Substitutions in a nanobody designed against a DUF4351 domain-containing protein from Nostocales

Target sequence: MRYITSVERIATEEGLQQGTKQGLIKGIALGLKLNFGDAGTDLLPEIEEIGDVDILSAVLDAIESVDTVEQLRQVYRSNS

Starting nanobody (VHH) sequence: QVQLQESGGGLVQPGGSLRLSCAASGSFEYLLRMGWYRQAPGKQREQVATIGLAGSANYADSVKGRFTISRDNAKNTVYLQMNSLKPEDTAVYYCNADVLLRSAGLGNSWGQGTQVTVSS

Predicted structure:
Amino acid sequence: MRYITSVERIATEEGLQQGTKQGLIKGIALGLKLNFGDAGTDLLPEIEEIGDVDILSAVLDAIESVDTVEQLRQVYRSNS
Amino acid sequence: QVQLQESGGGLVQPGGSLRLSCAASGSFEYLLRMGWYRQAPGKQREQVATIGLAGSANYADSVKGRFTISRDNAKNTVYLQMNSLKPEDTAVYYCNADVLLRSAGLGNSWGQGTQVTVSS
């Protein structure tokens, strides 16, 4: 039975997070293009800055249910 | 279709520097993740560095502190600044990009590679 150190576990989790983020960014990019065209894909630079994969997942899920790009932006931005 | 063209490889002495460039052309909406990979003779291709659309970079441990990836989205170009080069950096360096196609699909493209040789 192989023992996994705390360092190995952290490195594995970071690698999985990066792969998951890249998959979510691809899905979000395609979803934005299909649902909103250029108005949607113009959000990609700011969406790519999001580090939290749970927020990215929420963005992906919301693309088909919001009516406007502004409503989608509210999914990942705090109230101001 | 997306084409990637690498440039900037060559022969350099240990401790030297090179800057690689990779320019993208074709029918695409966005270049998403771009990156540099390398393959030395008899070895598997390995990831060297990647950079996201907004500039978040990741590096292999063997090149951290010596190599810097950057991108110019206006020119559709990714760069790899390679400093403090060592003989073990000798390899063919390949550019890779994830792409949102203008046809509303996803693609991935590779360049043909550029040779980097670090030798005294």
């Amino acid at each position: 039975m192989r023992y996994i150190t705390s360092v190995e576990r952290i490195a594995t989790e970071e690698g999985l997070q990066q792969g998951t983020k890249q998959g979510l960014i691809k899905g979000i990019a395609l979803g934005l293009k299909l649902n909103f065209g250029d108005a949607g894909t113009d959000l990609l630079p700011e969406i790519e800055e999001i580090g939290d994969v749970d927020i990215l997942s929420a963005v992906l899920d919301a693309i088909e249910s919001v009516d406007t790009v502004e409503q989608l932006r509210q999914v990942y931005r705090s109230n101001s | 279709q997306v084409q990637l063209q690498e440039s900037g490889g060559g022969l350099v002495q240990p401790g030297g520097s090179l800057r690689l460039s990779c320019a993208a052309s074709g029918s695409f909406e966005y270049l998403l993740r771009m990156g540099w990979y390398r393959q030395a003779p008899g070895k598997q291709r390995e990831q060297v560095a990647t950079i996201g659309l907004a500039g978040s970079a990741n590096y292999a441990d063997s090149v951290k502190g010596r190599f810097t990836i950057s991108r110019d989205n206006a020119k559709n170009t990714v760069y790899l600044q390679m400093n403090s080069l060592k003989p073990e950096d000798t390899a063919v360096y390949y550019c890779n990009a994830d792409v949102l196609l203008r046809s509303a699909g996803l693609g991935n493209s590779w360049g043909q590679g550029t040779q980097v040789t670090v030798s005294s």

The site was a helical surface of the target. In the starting design, the nanobody's CDR1 loop lay against target Gln22, Lys26, Ala29, Lys33, Thr41 and Leu44. CDR2 met target Leu44, Pro45, Glu48 and Glu49, while CDR3 met Lys26, Ala29 and Lys33. Residues are numbered sequentially along each chain, not by an antibody scheme. All structures and binding effects described here were computed, and none was measured. Each design was made from, and compared with, the best one so far, called the working design. Substitutions were always in the nanobody.

The first design changed leucine 32 to isoleucine in CDR1 and leucine 53 to glutamate in CDR2. Leu32 had rested on target Lys26 and Ala29, and Leu53 on target Leu44, Pro45 and Glu48. The result was a large predicted loss, with no reliable placement of the nanobody. Glutamate would bring a negative charge to a partly nonpolar patch beside target Glu48, but either substitution could have been responsible.

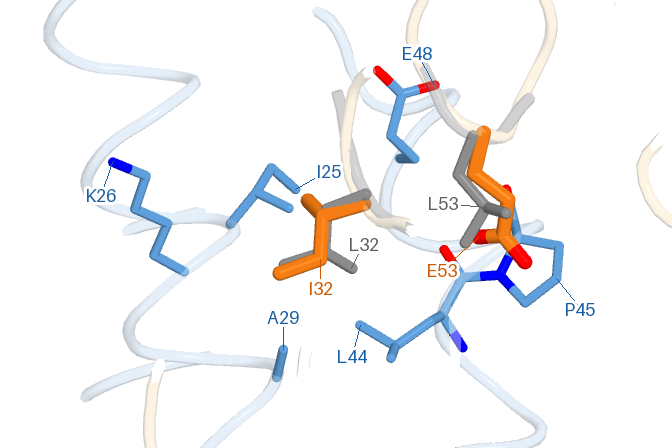
Leucine 32 to isoleucine and leucine 53 to glutamate, overlaid on the earlier pose near target Lys26, Ala29, Leu44 and Glu48, with old side chains gray, new ones orange and target residues blue. The close-ups each come from a single predicted structure, whose polar contacts are dashed; a bond that most other predictions lack is treated as absent in the text.

The second design changed only leucine 32 to threonine, again at the contact with target Lys26 and Ala29. Predicted binding fell sharply, and the complex could not be modelled with confidence. Threonine is shorter, more polar and branched next to the backbone, so it probably could not fill the space as leucine did.

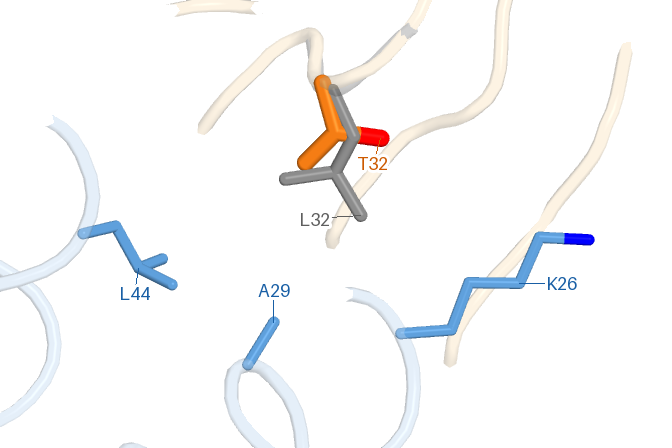
Leucine 32 to threonine, overlaid on the earlier pose, with target Lys26, Ala29 and Leu44.

Next came arginine 33 to tyrosine in CDR1, together with glycine 105 to arginine in CDR3. Arg33 had lain against target Gln22, and Gly105 had only grazed target Leu30. The pair gave a large predicted gain and became the working design. Tyr33 kept the Gln22 contact and reached target Ile25, while nanobody Asn58 gained a hydrogen bond to target Gln18. Arg105 remained marginal to the interface. An aromatic ring plausibly suited this lysine-flanked surface better than a positive charge, although neither substitution was tested alone.

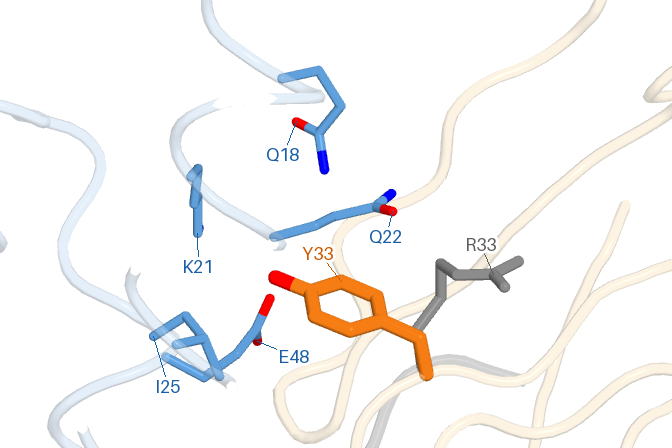
Arginine 33 to tyrosine, with target Gln18, Lys21, Gln22, Ile25 and Glu48.

The fourth design altered CDR3 with valine 99 to alanine, arginine 102 to phenylalanine and serine 103 to threonine. Arg102 had brushed target Lys33, and the others had made no lasting contact. A large predicted loss followed, and no dependable pose emerged. So little direct contact could hardly explain this, and a change in loop shape was one possibility.

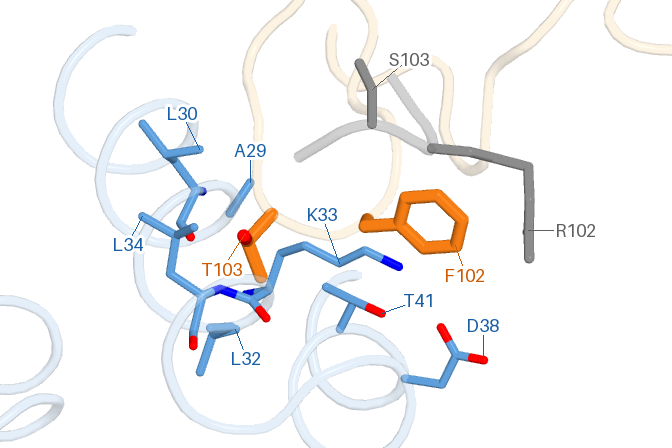
Arginine 102 to phenylalanine and serine 103 to threonine, overlaid on the earlier pose, with target Leu30, Lys33, Leu34 and Asp38.

In the fifth design, tyrosine 33 to phenylalanine removed the hydroxyl from the ring that lay on target Gln22 and Ile25. This produced a predicted gain and was carried forward. Phe33 held those contacts and added target Lys26. Nanobody Thr50 gained a hydrogen bond to target Gln22, and the Leu53 backbone gained one to target Glu48. At target Thr41, nanobody Glu29 lost contact and Tyr30 changed its hydrogen bonding. The ring apparently sufficed in this background, perhaps by letting the loops settle differently.

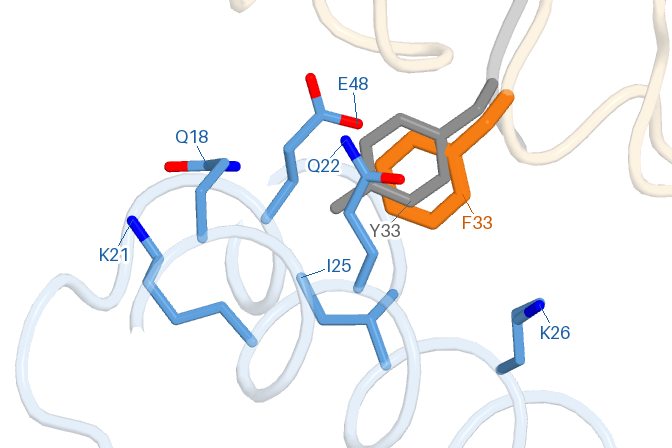
Tyrosine 33 to phenylalanine, with target Gln22, Ile25, Lys26 and Glu48.

The sixth design carried arginine 102 to phenylalanine alone, at a position that now had no stable contact with the target. The predicted loss was large. Phe102 made no stable contact either, yet the nanobody adopted a different pose. The contacts did not explain why, but this substitution may also have contributed to the fourth design's result.

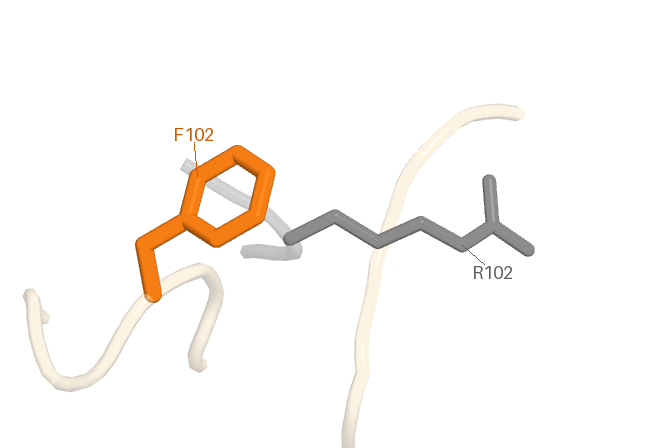
Arginine 102 to phenylalanine, with the earlier nanobody overlaid on the new pose and no target residue near enough to draw.

The seventh design combined leucine 53 to phenylalanine, asparagine 58 to threonine and aspartate 98 to glutamate. Leu53 had touched target Leu44 and Pro45, with a backbone hydrogen bond to Glu48. Asn58 had rested on target Gln18, and Asp98 in CDR3 had formed a salt bridge with target Lys26. Together they brought a predicted loss. Glu98 preserved the salt bridge and Thr58 hydrogen-bonded to Gln18, but Phe53 lost Leu44 while keeping its other contacts. A rigid ring may have fitted that patch less well than leucine, though its effect was not isolated.

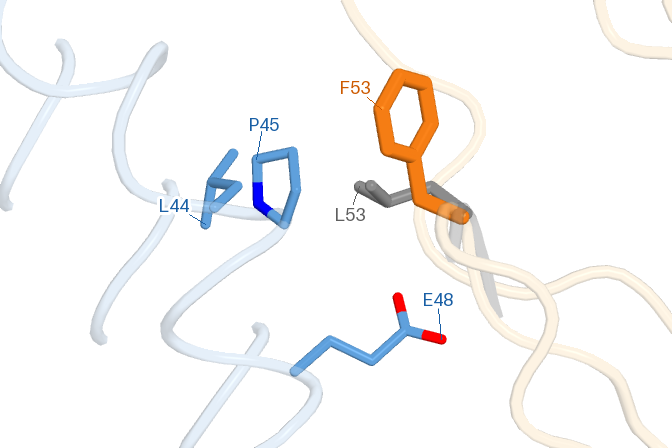
Leucine 53 to phenylalanine, with target Leu44, Pro45 and Glu48.

The eighth design paired leucine 32 to isoleucine with leucine 106 to isoleucine. Leu32 had sat on target Lys26 and Ala29, and Leu106 on target Lys26 and Leu30. The model returned a large predicted loss. Ile106 retained its partners, whereas Ile32 only skimmed the surface. Nanobody Tyr30 also lost its hydrogen bond to target Thr41, and nanobody Leu53 and Leu100 lost target Leu44 and Leu30, respectively. Taken with the threonine result, this suggested that position 32 tolerated branching near the backbone poorly, even with hydrophobicity preserved.

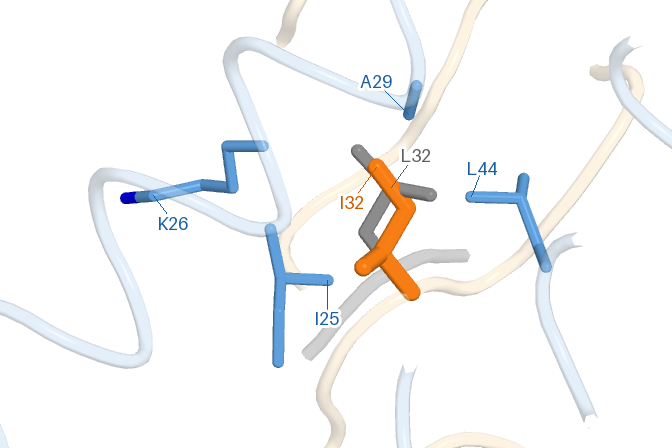
Leucine 32 to isoleucine, with target Ile25, Lys26, Ala29 and Leu44.

The ninth design made the substitutions phenylalanine 33 to tyrosine, serine 103 to threonine and glycine 107 to serine. Phe33 had contacted target Gln22, Ile25 and Lys26, while neither CDR3 residue had engaged the target consistently. A predicted gain made this the working design. Tyr33 gave up Lys26 but now touched and hydrogen-bonded to target Glu48, which it had not done earlier. Nanobody Glu29 regained its hydrogen bond to target Thr41, although the Gly55 backbone lost one to Glu48. Thr103 and Ser107 stayed off the target. Since tyrosine had previously ranked below phenylalanine, the CDR3 substitutions may have helped indirectly.

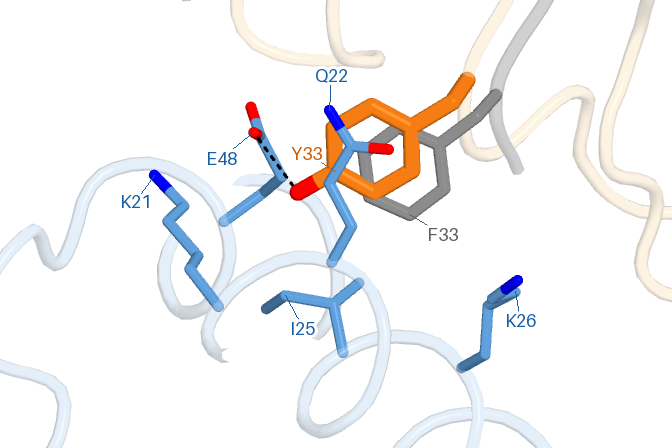
Phenylalanine 33 to tyrosine, with target Gln22, Ile25, Lys26 and Glu48.

Glutamate 29 to aspartate followed, in CDR1. Glu29 had formed a salt bridge with target Lys33 and a hydrogen bond with Thr41, while lying near the like charge of target Asp38. Predicted binding was essentially unchanged, and Glu29 was retained. The shorter Asp29 kept the salt bridge and remained near Asp38 but no longer reached Thr41, suggesting that this hydrogen bond contributed little.

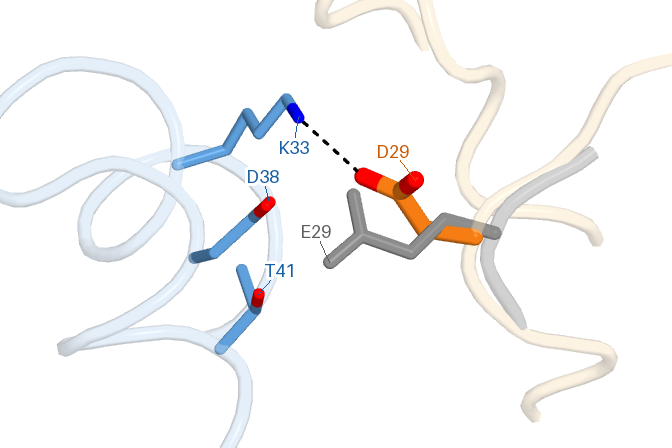
Glutamate 29 to aspartate, with target Lys33, Asp38 and Thr41.

The eleventh design joined tyrosine 33 to phenylalanine with alanine 54 to glycine. Tyr33 had touched target Gln22 and Ile25 and hydrogen-bonded to Glu48. Ala54 had nestled against target Glu48 and Glu49, also bonding to Glu48 through its backbone. This time the outcome was a large predicted loss. Phe33 traded Glu48 for Lys26, and Gly54 kept only the backbone bond. Nanobody Tyr30 and Leu53 both lost target Pro45, and Leu53 lost Glu48. Phenylalanine had been favorable before, so the missing methyl group and added flexibility at 54 were plausible causes, though the lost hydroxyl may also have mattered.

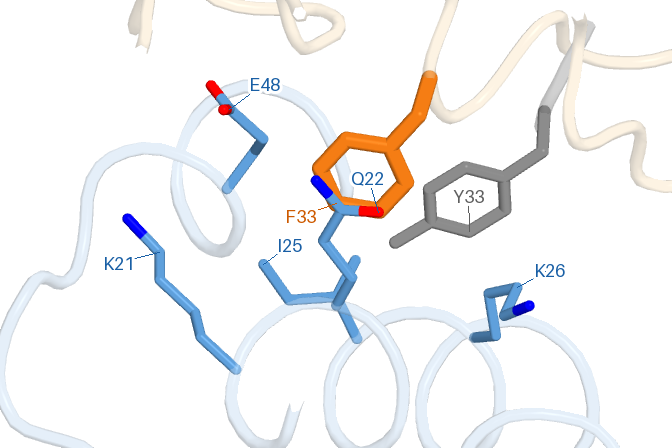
Tyrosine 33 to phenylalanine, with target Gln22, Ile25, Lys26 and Glu48.

The twelfth design introduced glycine 52 to aspartate in CDR2, where the glycine had made only glancing contact with target Glu48. It incurred a large predicted loss and could not be placed reliably. The added side chain probably crowded the site, repelled Glu48, or both.

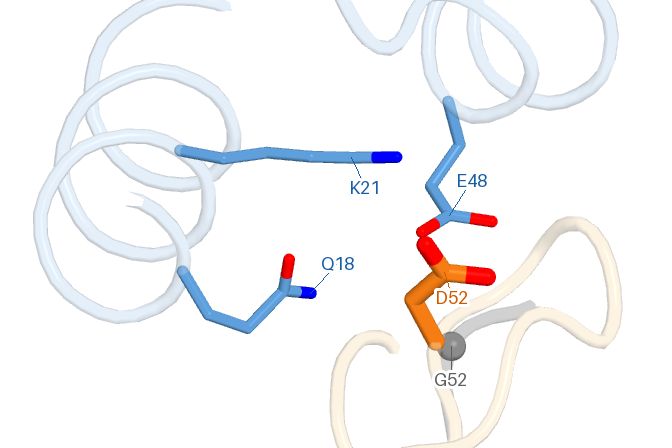
Glycine 52 to aspartate, overlaid on the earlier pose, with target Gln18, Lys21 and Glu48.

The thirteenth design comprised alanine 54 to lysine, leucine 100 to isoleucine and alanine 104 to glutamate. Ala54 had lain against target Glu48 and Glu49, Leu100 against Ala29, and Ala104 against Lys33 and Leu34. The predicted loss was large, with the pose left uncertain. Both new charges would have faced opposite charges on the target, but long side chains may not have fitted where alanines had sat. The isoleucine's share could not be separated.

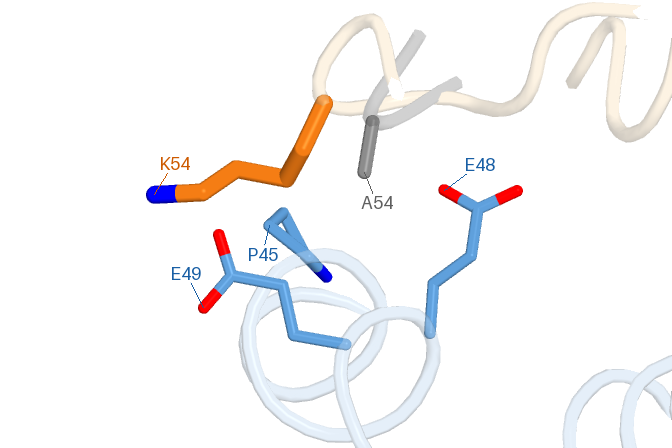
Alanine 54 to lysine, with target Pro45, Glu48 and Glu49.

Serine 56 to glycine was then made in CDR2, where Ser56 had hydrogen-bonded to target Glu48. On its own, this caused a large predicted loss. Gly56 had no persistent contact, and the nanobody shifted on the target. The serine hydroxyl probably helped to hold the loop against the glutamate.

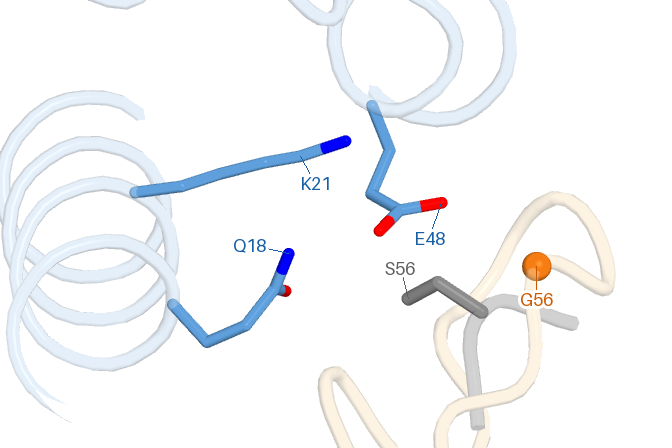
Serine 56 to glycine, with target Gln18, Lys21 and Glu48.

The fifteenth design changed glutamate 29 to leucine and tyrosine 33 to aspartate. Glu29 had engaged target Lys33 and Thr41, and Tyr33 had spanned target Gln22, Ile25 and Glu48. A large predicted loss resulted, without a trustworthy model of the complex. Leucine could not form the salt bridge, and aspartate replaced the ring with a negative charge near Glu48. Either might have been enough.

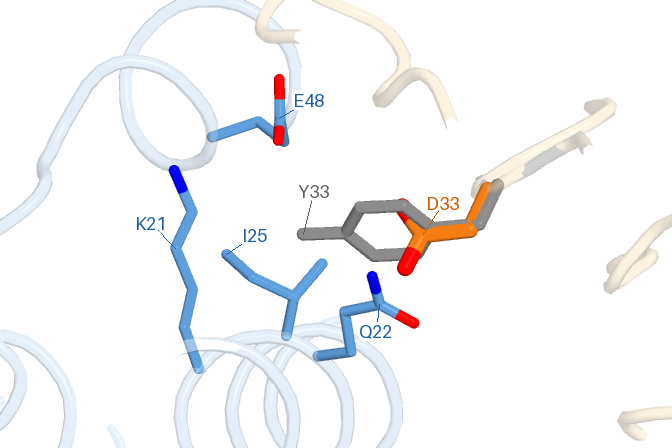
Tyrosine 33 to aspartate, overlaid on the earlier pose, with target Lys21, Gln22, Ile25 and Glu48.

The sixteenth design returned to the serine that bonded to target Glu48, with serine 56 to aspartate. It showed a large predicted loss, and no convincing pose was found. Like glycine, aspartate would be unable to donate the side-chain hydrogen bond, and its charge would probably repel the glutamate as well.

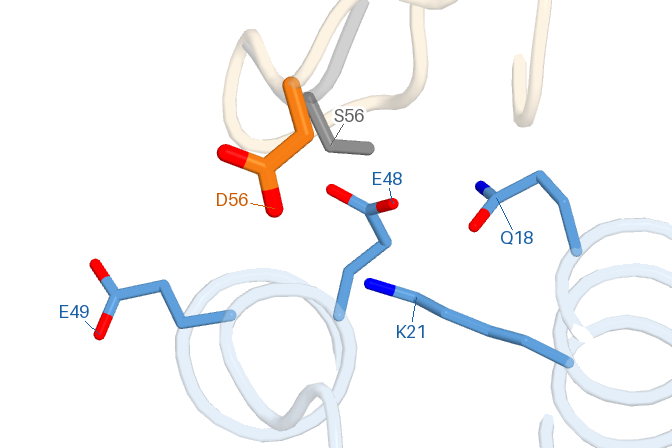
Serine 56 to aspartate, overlaid on the earlier pose, with target Lys21, Glu48 and Glu49.

The ninth design was the best overall, with a confidently modelled interface and a large predicted gain over the start. It carried arginine 33 to tyrosine, serine 103 to threonine, glycine 105 to arginine and glycine 107 to serine.

Final nanobody sequence: QVQLQESGGGLVQPGGSLRLSCAASGSFEYLLYMGWYRQAPGKQREQVATIGLAGSANYADSVKGRFTISRDNAKNTVYLQMNSLKPEDTAVYYCNADVLLRTARLSNSWGQGTQVTVSS

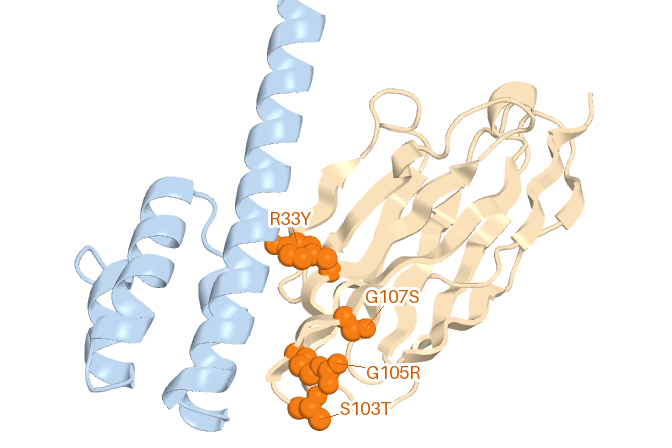
The final complex, with the target pale blue, the nanobody pale orange and side chains that differ from the start as orange spheres.

The predictions favored close nonpolar packing along the target's helices, with leucine at nanobody position 32 against target Lys26 and Ala29, and an aromatic ring at 33 against Gln22 and Ile25. Whether tyrosine or phenylalanine did better depended on the accompanying substitutions. Around target Glu48, they favored small, uncharged residues: Gly52, the hydrogen-bonding Ser56 and, less certainly, Ala54, with Leu53 covering target Leu44 and Pro45. Acidic residues at 29 and 98 paired with target Lys33 and Lys26, and either length served at 29. Nanobody Tyr30, Leu100, Ala104 and Leu106 completed the packing but were not tested individually. The predictions argued against branching near the backbone at 32, new negative charges near target Glu48, glycine at 56, and phenylalanine in place of Arg102, even though that arginine hardly touched the target.